The target was an AraC family transcriptional regulator from Bacteroidales.

Target sequence: MDLEHTICNVIKEKYEFPLMELKEKTGLNFHELFYLLGKLTADGKVTLSVRANAETDYAYQSRHEYLFHRFMDLTAKYLPQERNINFYASKLCITPKYLSYIVKQASGKTPTILIKEKVMDEIKYRLCHTQATIKEITYALNFPNPSFFGKYFKAETGISPAAYRTKYAKNPNQQSSATASVHKSYK

Starting minibinder sequence: QLKFIRITRKDLIEFLKEFFGEGGEEIVEEYLPPDIDPQQFARDYFNNPEYALEQLARKMAARKR

Co-folded model of the target and the binder:
Amino acid sequence: MDLEHTICNVIKEKYEFPLMELKEKTGLNFHELFYLLGKLTADGKVTLSVRANAETDYAYQSRHEYLFHRFMDLTAKYLPQERNINFYASKLCITPKYLSYIVKQASGKTPTILIKEKVMDEIKYRLCHTQATIKEITYALNFPNPSFFGKYFKAETGISPAAYRTKYAKNPNQQSSATASVHKSYK
Amino acid sequence: QLKFIRITRKDLIEFLKEFFGEGGEEIVEEYLPPDIDPQQFARDYFNNPEYALEQLARKMAARKR
């Protein structure tokens, strides 16, 4: 039986799987598993869950560690649409100043920097790997208008979103080379 | 039908060790950012492996400095 049929039979058992359980039940290595899950995701058969506390119970050594983990879970849930650190501080019932302190202690970065990096990753993904227009990206990510979005993006990258798309979406050889390597090393 | 896959930092580390092959453990241990979100990486990877790997490589290269 093919590997895709094998993994589909296993995933019918439950609504949600830790990746390691799926690996154990299918006997696949991580490369095979990531490739097949990607194919199933592209076909619409699997949706990757973003969940708080994916590792279950924590024995947090401090309230700072607990709050940092909660912050990361909230960003996974609400980014890229919610970028205001006051929103996250409010959800955690702490001040923005205290949030900045705990995040800096835990990660070496301010919440503003962490949020910005995650938002920029999502913008670049949509520019380079989807057909979404600049206007569609603007409003899907809850920016007020395309002009604001363009300034936001250019401030971080030095070029407009349209220029970024032209430069990087039309040069797939660098990205295609990495993809081809992954496909060829799948075995 | 919708199914949900949970991916941890440990899972991501093991995937990357396989991906980098020989010497991969040292590369991942030294350069993988502590704040990387494994579920976001896997979501990006499952939709476009090339993009996900490029972004990860950029973040690891920045940390190498």
């Amino acid at each position: 039986m093919d590997l895709e049929h094998t993994i589909c039979n296993v995933i019918k058992e439950k609504y949600e799987f830790p990746l390691m359980e799926l690996k154990e039940k299918t006997g696949l290595n991580f490369h095979e598993l990531f490739y097949l899950l990607g194919k199933l995701t592209a076909d619409g058969k699997v949706t990757l869950s973003v969940r708080a506390n994916a590792e279950t119970d924590y024995a947090y050594q401090s309230r700072h560690e607990y709050l940092f983990h909660r912050f990361m879970d909230l960003t996974a849930k609400y980014l890229p649409q919610e970028r205001n650190i006051n929103f996250y501080a409010s959800k955690l019932c702490i001040t923005p100043k205290y949030l900045s302190y705990i995040v800096k202690q835990a990660s070496g970065k301010t919440p503003t920097i962490l949020i910005k990096e995650k938002v920029m990753d999502e913008i670049k993904y949509r520019l380079c790997h989807t057909q979404a227009t600049i206007k569609e990206i603007t409003y899907a990510l809850n920016f007020p208008n395309p002009s604001f979005f363009g300034k936001y993006f250019k401030a971080e990258t030095g070029i407009s979103p349209a220029a970024y798309r032209t430069k990087y979406a039309k040069n797939p050889n660098q990205q295609s080379s990495a993809t081809a390597s992954v496909h060829k090393s799948y075995k | 039908q919708l199914k949900f896959i949970r991916i941890t930092r440990k899972d991501l580390i093991e995937f990357l060790k396989e991906f980098f092959g020989e010497g991969g453990e040292e590369i991942v241990e030294e350069y993988l950012p502590p704040d990387i979100d494994p579920q976001q990486f896997a979501r990006d990877y499952f939709n476009n492996p090339e993009y996900a790997l490029e972004q990860l490589a950029r973040k690891m290269a920045a940390r190498k400095r």

All structures and outcomes described here were computed predictions, not laboratory measurements.

The first variant, K3H+I5M+E18Y, altered the first strand and first helix of the starting binder, which could not be placed reliably on the target. The predicted effect was weaker binding, and the starting design remained the baseline. The variant also lacked a reliable pose, so contacts offered no explanation.

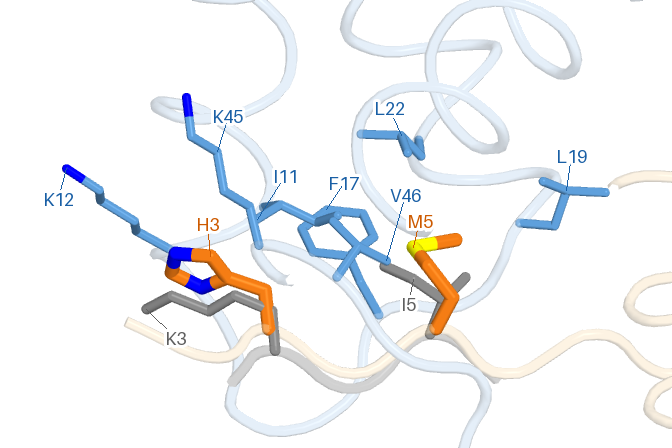
I5M and K3H near target Ile11, Phe17, Leu19 and Val46, with old side chains gray, new ones orange and target residues blue. Throughout, dashed lines are the polar contacts of just the one model drawn; the text goes by what most predictions agree on, which may be fewer bonds.

F4I replaced an aromatic strand residue whose contacts were likewise undefined. It was predicted to favor binding greatly and became the baseline. Binder Ile4 formed backbone hydrogen bonds with target Tyr15 and Phe17 and lay against Tyr15, Glu16 and Arg51. Beta-branched isoleucine suits an extended backbone, which probably helped the binder pair with the target's strand.

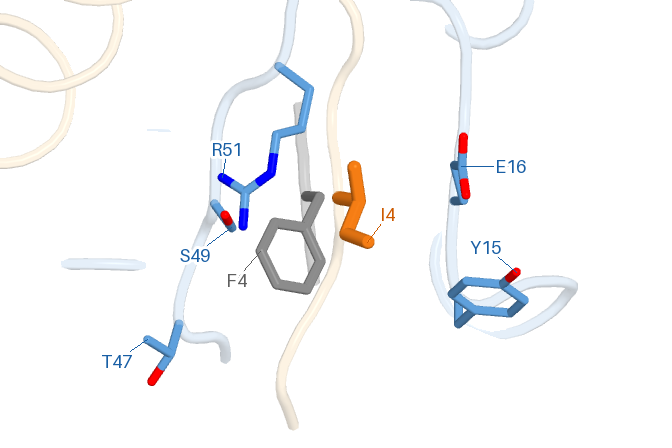
F4I with target Tyr15, Glu16 and Arg51.

R43L removed a third-helix arginine that rested on target Val50. Bearing this mutation, the binder was expected to bind less strongly, and the baseline stood. Leu43 only grazed target Leu48. The pose shifted and binder Ile5 lost its backbone hydrogen bond to target Arg51, suggesting a disturbance that reached the strand.

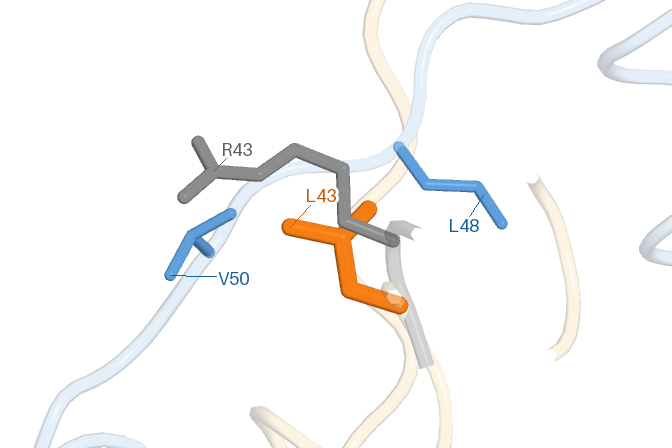
R43L with target Leu48 and Val50.

K3Q+R6A+D11N changed the strand and first helix. Binder Lys3 had hydrogen-bonded to the backbone of target Ile11 and Lys14, Arg6 had formed a salt bridge with target Glu16 and a hydrogen bond to Ala52, and Asp11 had touched target Leu19 and Phe30. Binding was predicted to weaken, and the variant was dropped. Asn11 kept its neighbors, but the side-chain bonds from positions 3 and 6 disappeared. These losses may have mattered in this pose, although no mutation could be singled out.

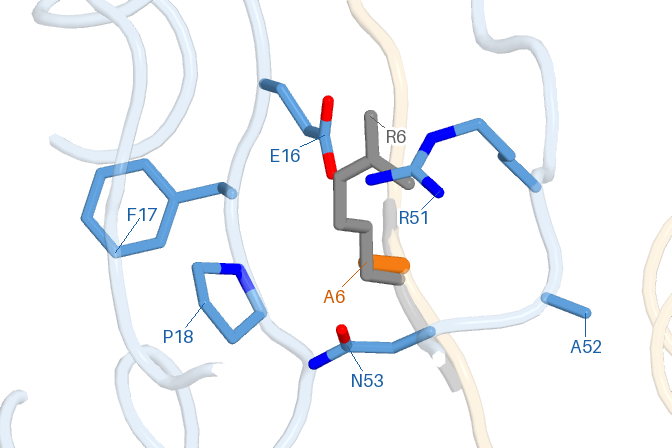
R6A with target Glu16, Arg51, Ala52 and Asn53.

I7V+Q39S+F46H altered the strand and third helix. Binder Ile7 had contacted target Leu19 and Val50, Gln39 had lain along target Val50 to Ala52, and Phe46 had covered a hydrophobic patch including target Phe34, Leu37 and Leu48. Together the mutations favored predicted binding and were carried forward. In a shifted pose, Val7 touched target Leu19 and Leu48 and paired with the backbone of Ser49 and Arg51. Binder Ser39 hydrogen-bonded to target Thr47 and the Leu48 backbone, and His46 to the backbone of target Tyr35. The gain plausibly came from this reseating as a whole.

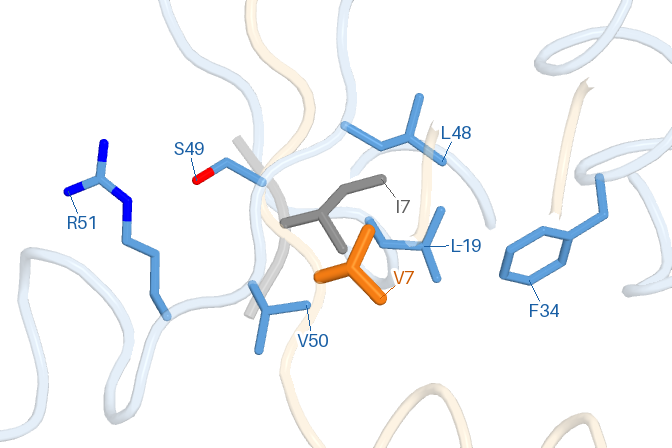
I7V with target Leu19, Leu48, Ser49, Val50 and Arg51.

In D35E+L53Y, the original loop residue Asp35 had touched target Met72 and Leu114 and formed a salt bridge with Lys109, close to the like-charged Glu117. Binder Leu53, in the fourth helix, had no consistent partner. With both mutations, the binder was modelled to bind less strongly, and neither was kept. Glu35 lost steady contact with the target, while Tyr53 only brushed target His31. Detachment at the loop seemed the likelier cause.

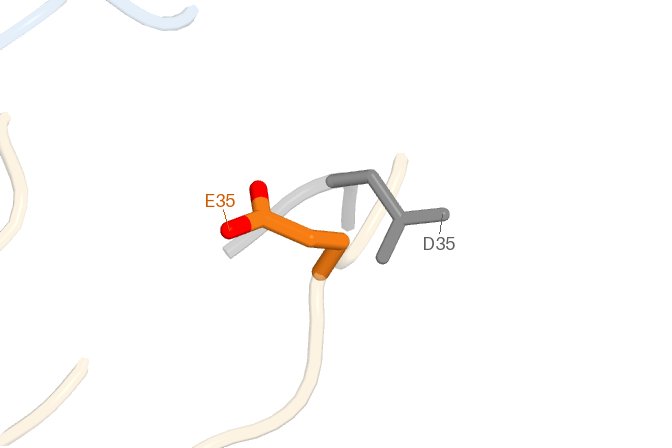
D35E with the old binder laid onto the new pose and no target residue close enough to draw.

L2Q+R6A replaced binder Leu2, which lay against target Lys45 to Thr47, and Arg6, which now formed salt bridges with target Glu16 and Glu55. The predicted effect was stronger binding, and the variant became the baseline. Gln2, just ahead of the strand, hydrogen-bonded to target Thr47 and the Gly44 backbone. Ala6 gave up the salt bridges but stayed paired with the backbone of target Phe17 and Leu19. R6A had now appeared in both a worse and a better variant, so its effect may have depended on the pose, or the new glutamine bonds may have outweighed its cost.

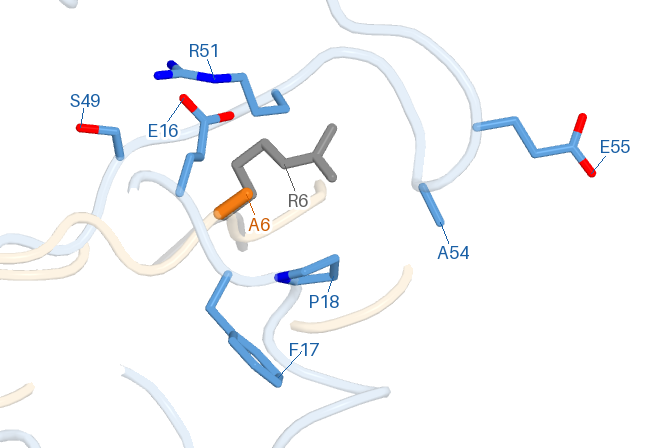
R6A with target Glu16, Phe17, Pro18, Arg51 and Glu55.

D11N+P38A changed binder Asp11, beside target Leu19 and Met20, and third-helix Pro38, which sat on target Leu48, Ser49 and Val50. The pair had a roughly neutral influence on computed binding and was not adopted. Asn11 kept the same partners, whereas Ala38 reached only target Leu48. The lost packing apparently contributed little.

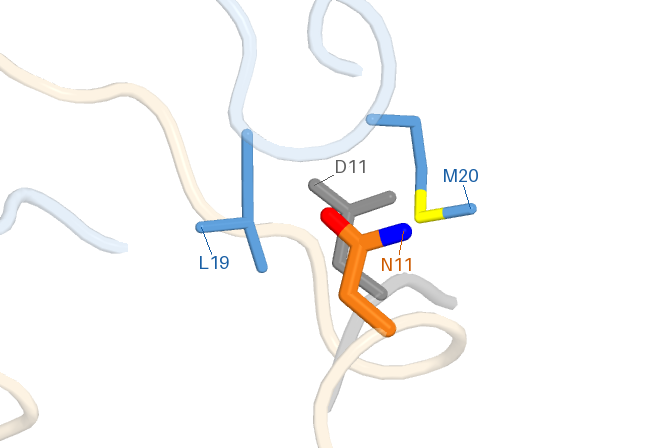
D11N with target Leu19 and Met20.

P38A alone removed the same proline ring from target Leu48 to Val50. The binder was predicted to bind with about the same strength, leaving the baseline in place. Ala38 again touched only target Leu48, suggesting that a small side chain was sufficient here.

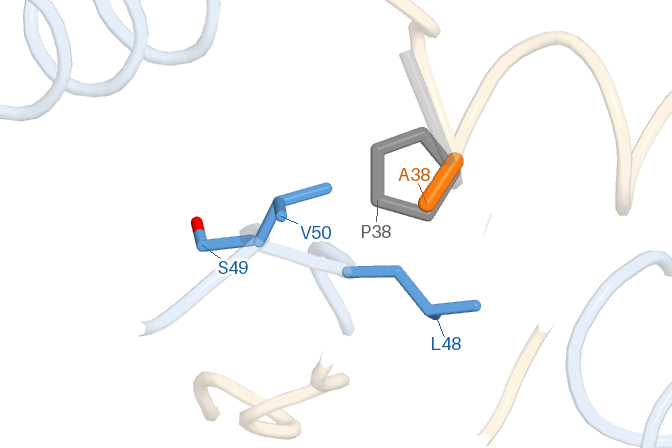
P38A with target Leu48, Ser49 and Val50.

D35E alone lengthened the loop aspartate, which retained its salt bridge to target Lys109 and its contacts with Met72 and Leu114, and whose backbone now hydrogen-bonded to target Lys118. The computed effect was much weaker binding, and the mutation was rejected. Glu35 had no lasting contact, the pose moved, and binder Pro34 and Gln40 parted from target Ser107 and Asp121, respectively. Because the charge was unchanged, the extra methylene probably did not fit this site.

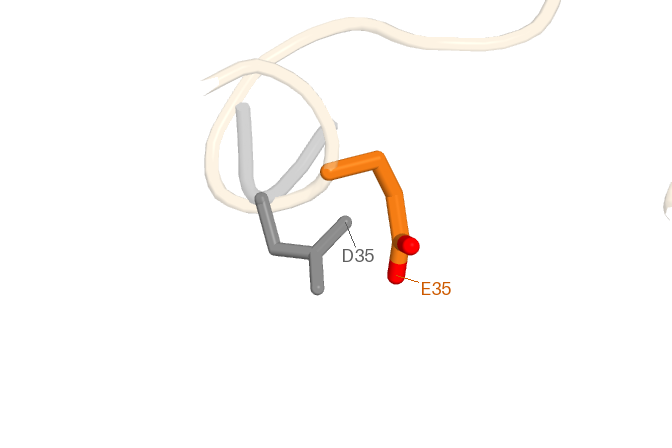
D35E with the old binder superimposed on the new pose and no target residue within drawing distance.

E14D+Y51K shortened first-helix Glu14, which touched target Phe30, and replaced fourth-helix Tyr51, which had no regular target contact. The combination was predicted to disfavor binding strongly and was discarded. Asp14 still met target Phe30 and Lys51 found no steady partner, yet the pose shifted and binder Ile5 left target Leu37. Contacts at the mutated sites did not explain the result. Aspartate's lower helix propensity or altered packing within the binder may have contributed.

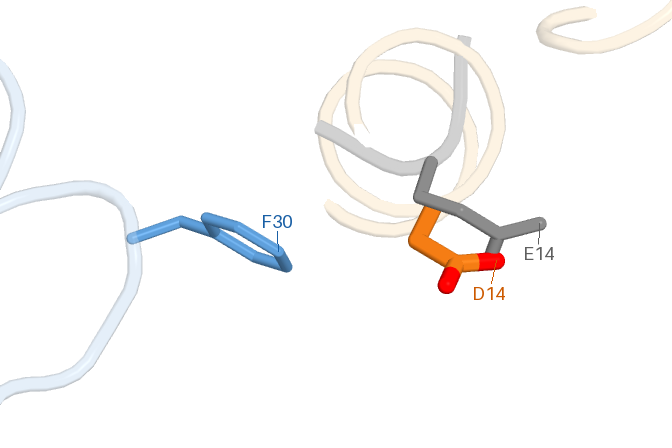
E14D with target Phe30.

R43S+R58L replaced two binder arginines. In the current pose, Arg43 lay against target Thr41, Ala42 and Tyr125 and formed a salt bridge with Glu122, while fourth-helix Arg58 had no persistent target contact. Bearing these mutations, the binder was expected to bind less strongly, so the baseline was retained. Ser43 only skimmed target Gly38 and Ala42, and Leu58 remained unengaged. Loss of the reach and charge of Arg43 was a plausible cause, though it was not isolated.

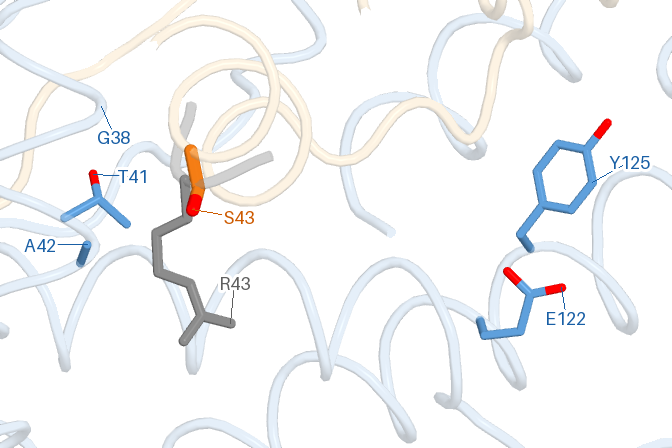
R43S with target Gly38, Thr41, Ala42, Glu122 and Tyr125.

K3Q changed a strand lysine that touched target Ile11 and paired with the backbone of Lys45 and Thr47. Predicted binding became neither stronger nor weaker, and the mutation was not kept. Gln3 preserved these contacts and added hydrogen bonds to the backbone of target Ile11 and Lys14. Any benefit may have been offset by loss of the salt bridge between binder Lys59 and target Asp121.

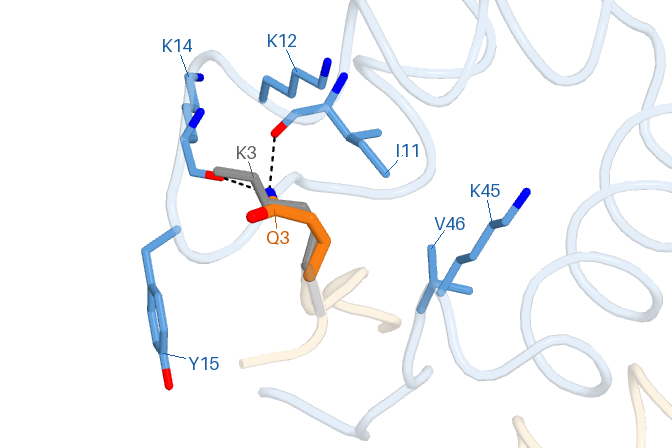
K3Q with target Ile11, Lys14 and Lys45.

D11N alone neutralized the aspartate next to target Leu19 and Met20. Its predicted influence on binding was essentially neutral, and the baseline stood. Asn11 made the same contacts, suggesting that these nonpolar neighbors did not require the charge.

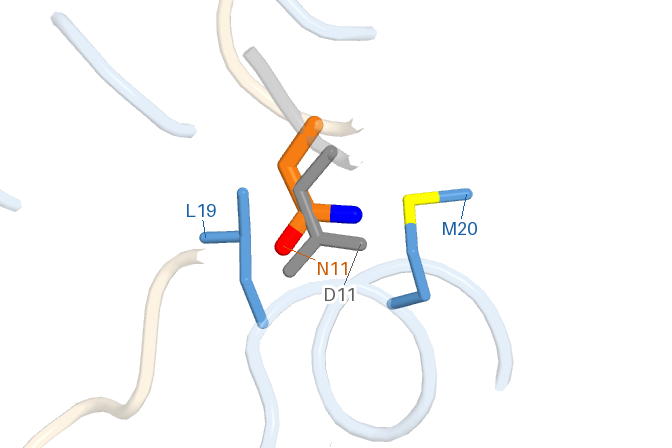
D11N beside target Leu19 and Met20.

K3Q+G23D combined replacement of the lysine touching target Ile11 with that of a second-helix glycine outside the interface. The binder was modelled to bind about as strongly as before, and the variant was not adopted. Gln3 again hydrogen-bonded to the backbone of target Ile11 and Lys14, while Asp23 made no stable contact. The added bonds again appeared to bring little net benefit.

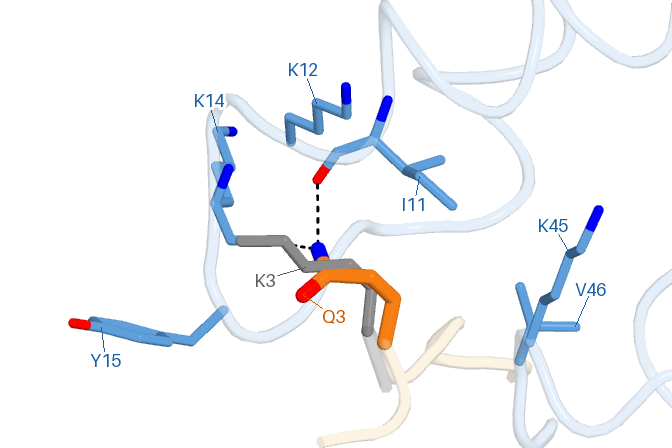
K3Q beside target Ile11, Lys14, Tyr15 and Val46.

The best design carried L2Q+F4I+R6A+I7V+Q39S+F46H. It had a confidently modelled interface and was predicted to bind far better than the starting binder.

Final sequence: QQKIIAVTRKDLIEFLKEFFGEGGEEIVEEYLPPDIDPSQFARDYHNNPEYALEQLARKMAARKR

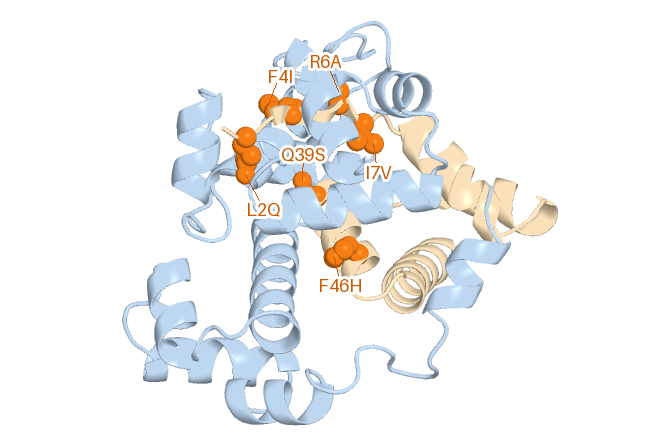
The final complex, with the target pale blue, the binder pale orange and side chains that differ from the start as orange spheres.

Overall, the predictions favored a binder whose residues 3 to 7 paired through the backbone with target Tyr15 to Leu19 on one side and Lys45 to Arg51 on the other. Beta-branched isoleucine in place of phenylalanine at position 4 gave the only gain traceable to one mutation. Hydrogen-bonding Gln2, Ser39 and His46, small Ala6 and aliphatic Val7 were favored as parts of combinations. The final model also placed binder Ile5 against target Leu19, Leu37 and Leu48, and binder Leu12, Phe15, Phe41 and Tyr45 around target Phe34.

Beyond the strand, the predictions favored a short acidic side chain at binder position 35, near target Lys109, and a long basic one at 43, near target Glu122. Glutamine at 3, asparagine at 11 and alanine at 38 were tolerated in the final pose. The predictions argued against glutamate at 35, replacement of Arg43, and E14D+Y51K, showing that even a substitution that preserved charge could be costly.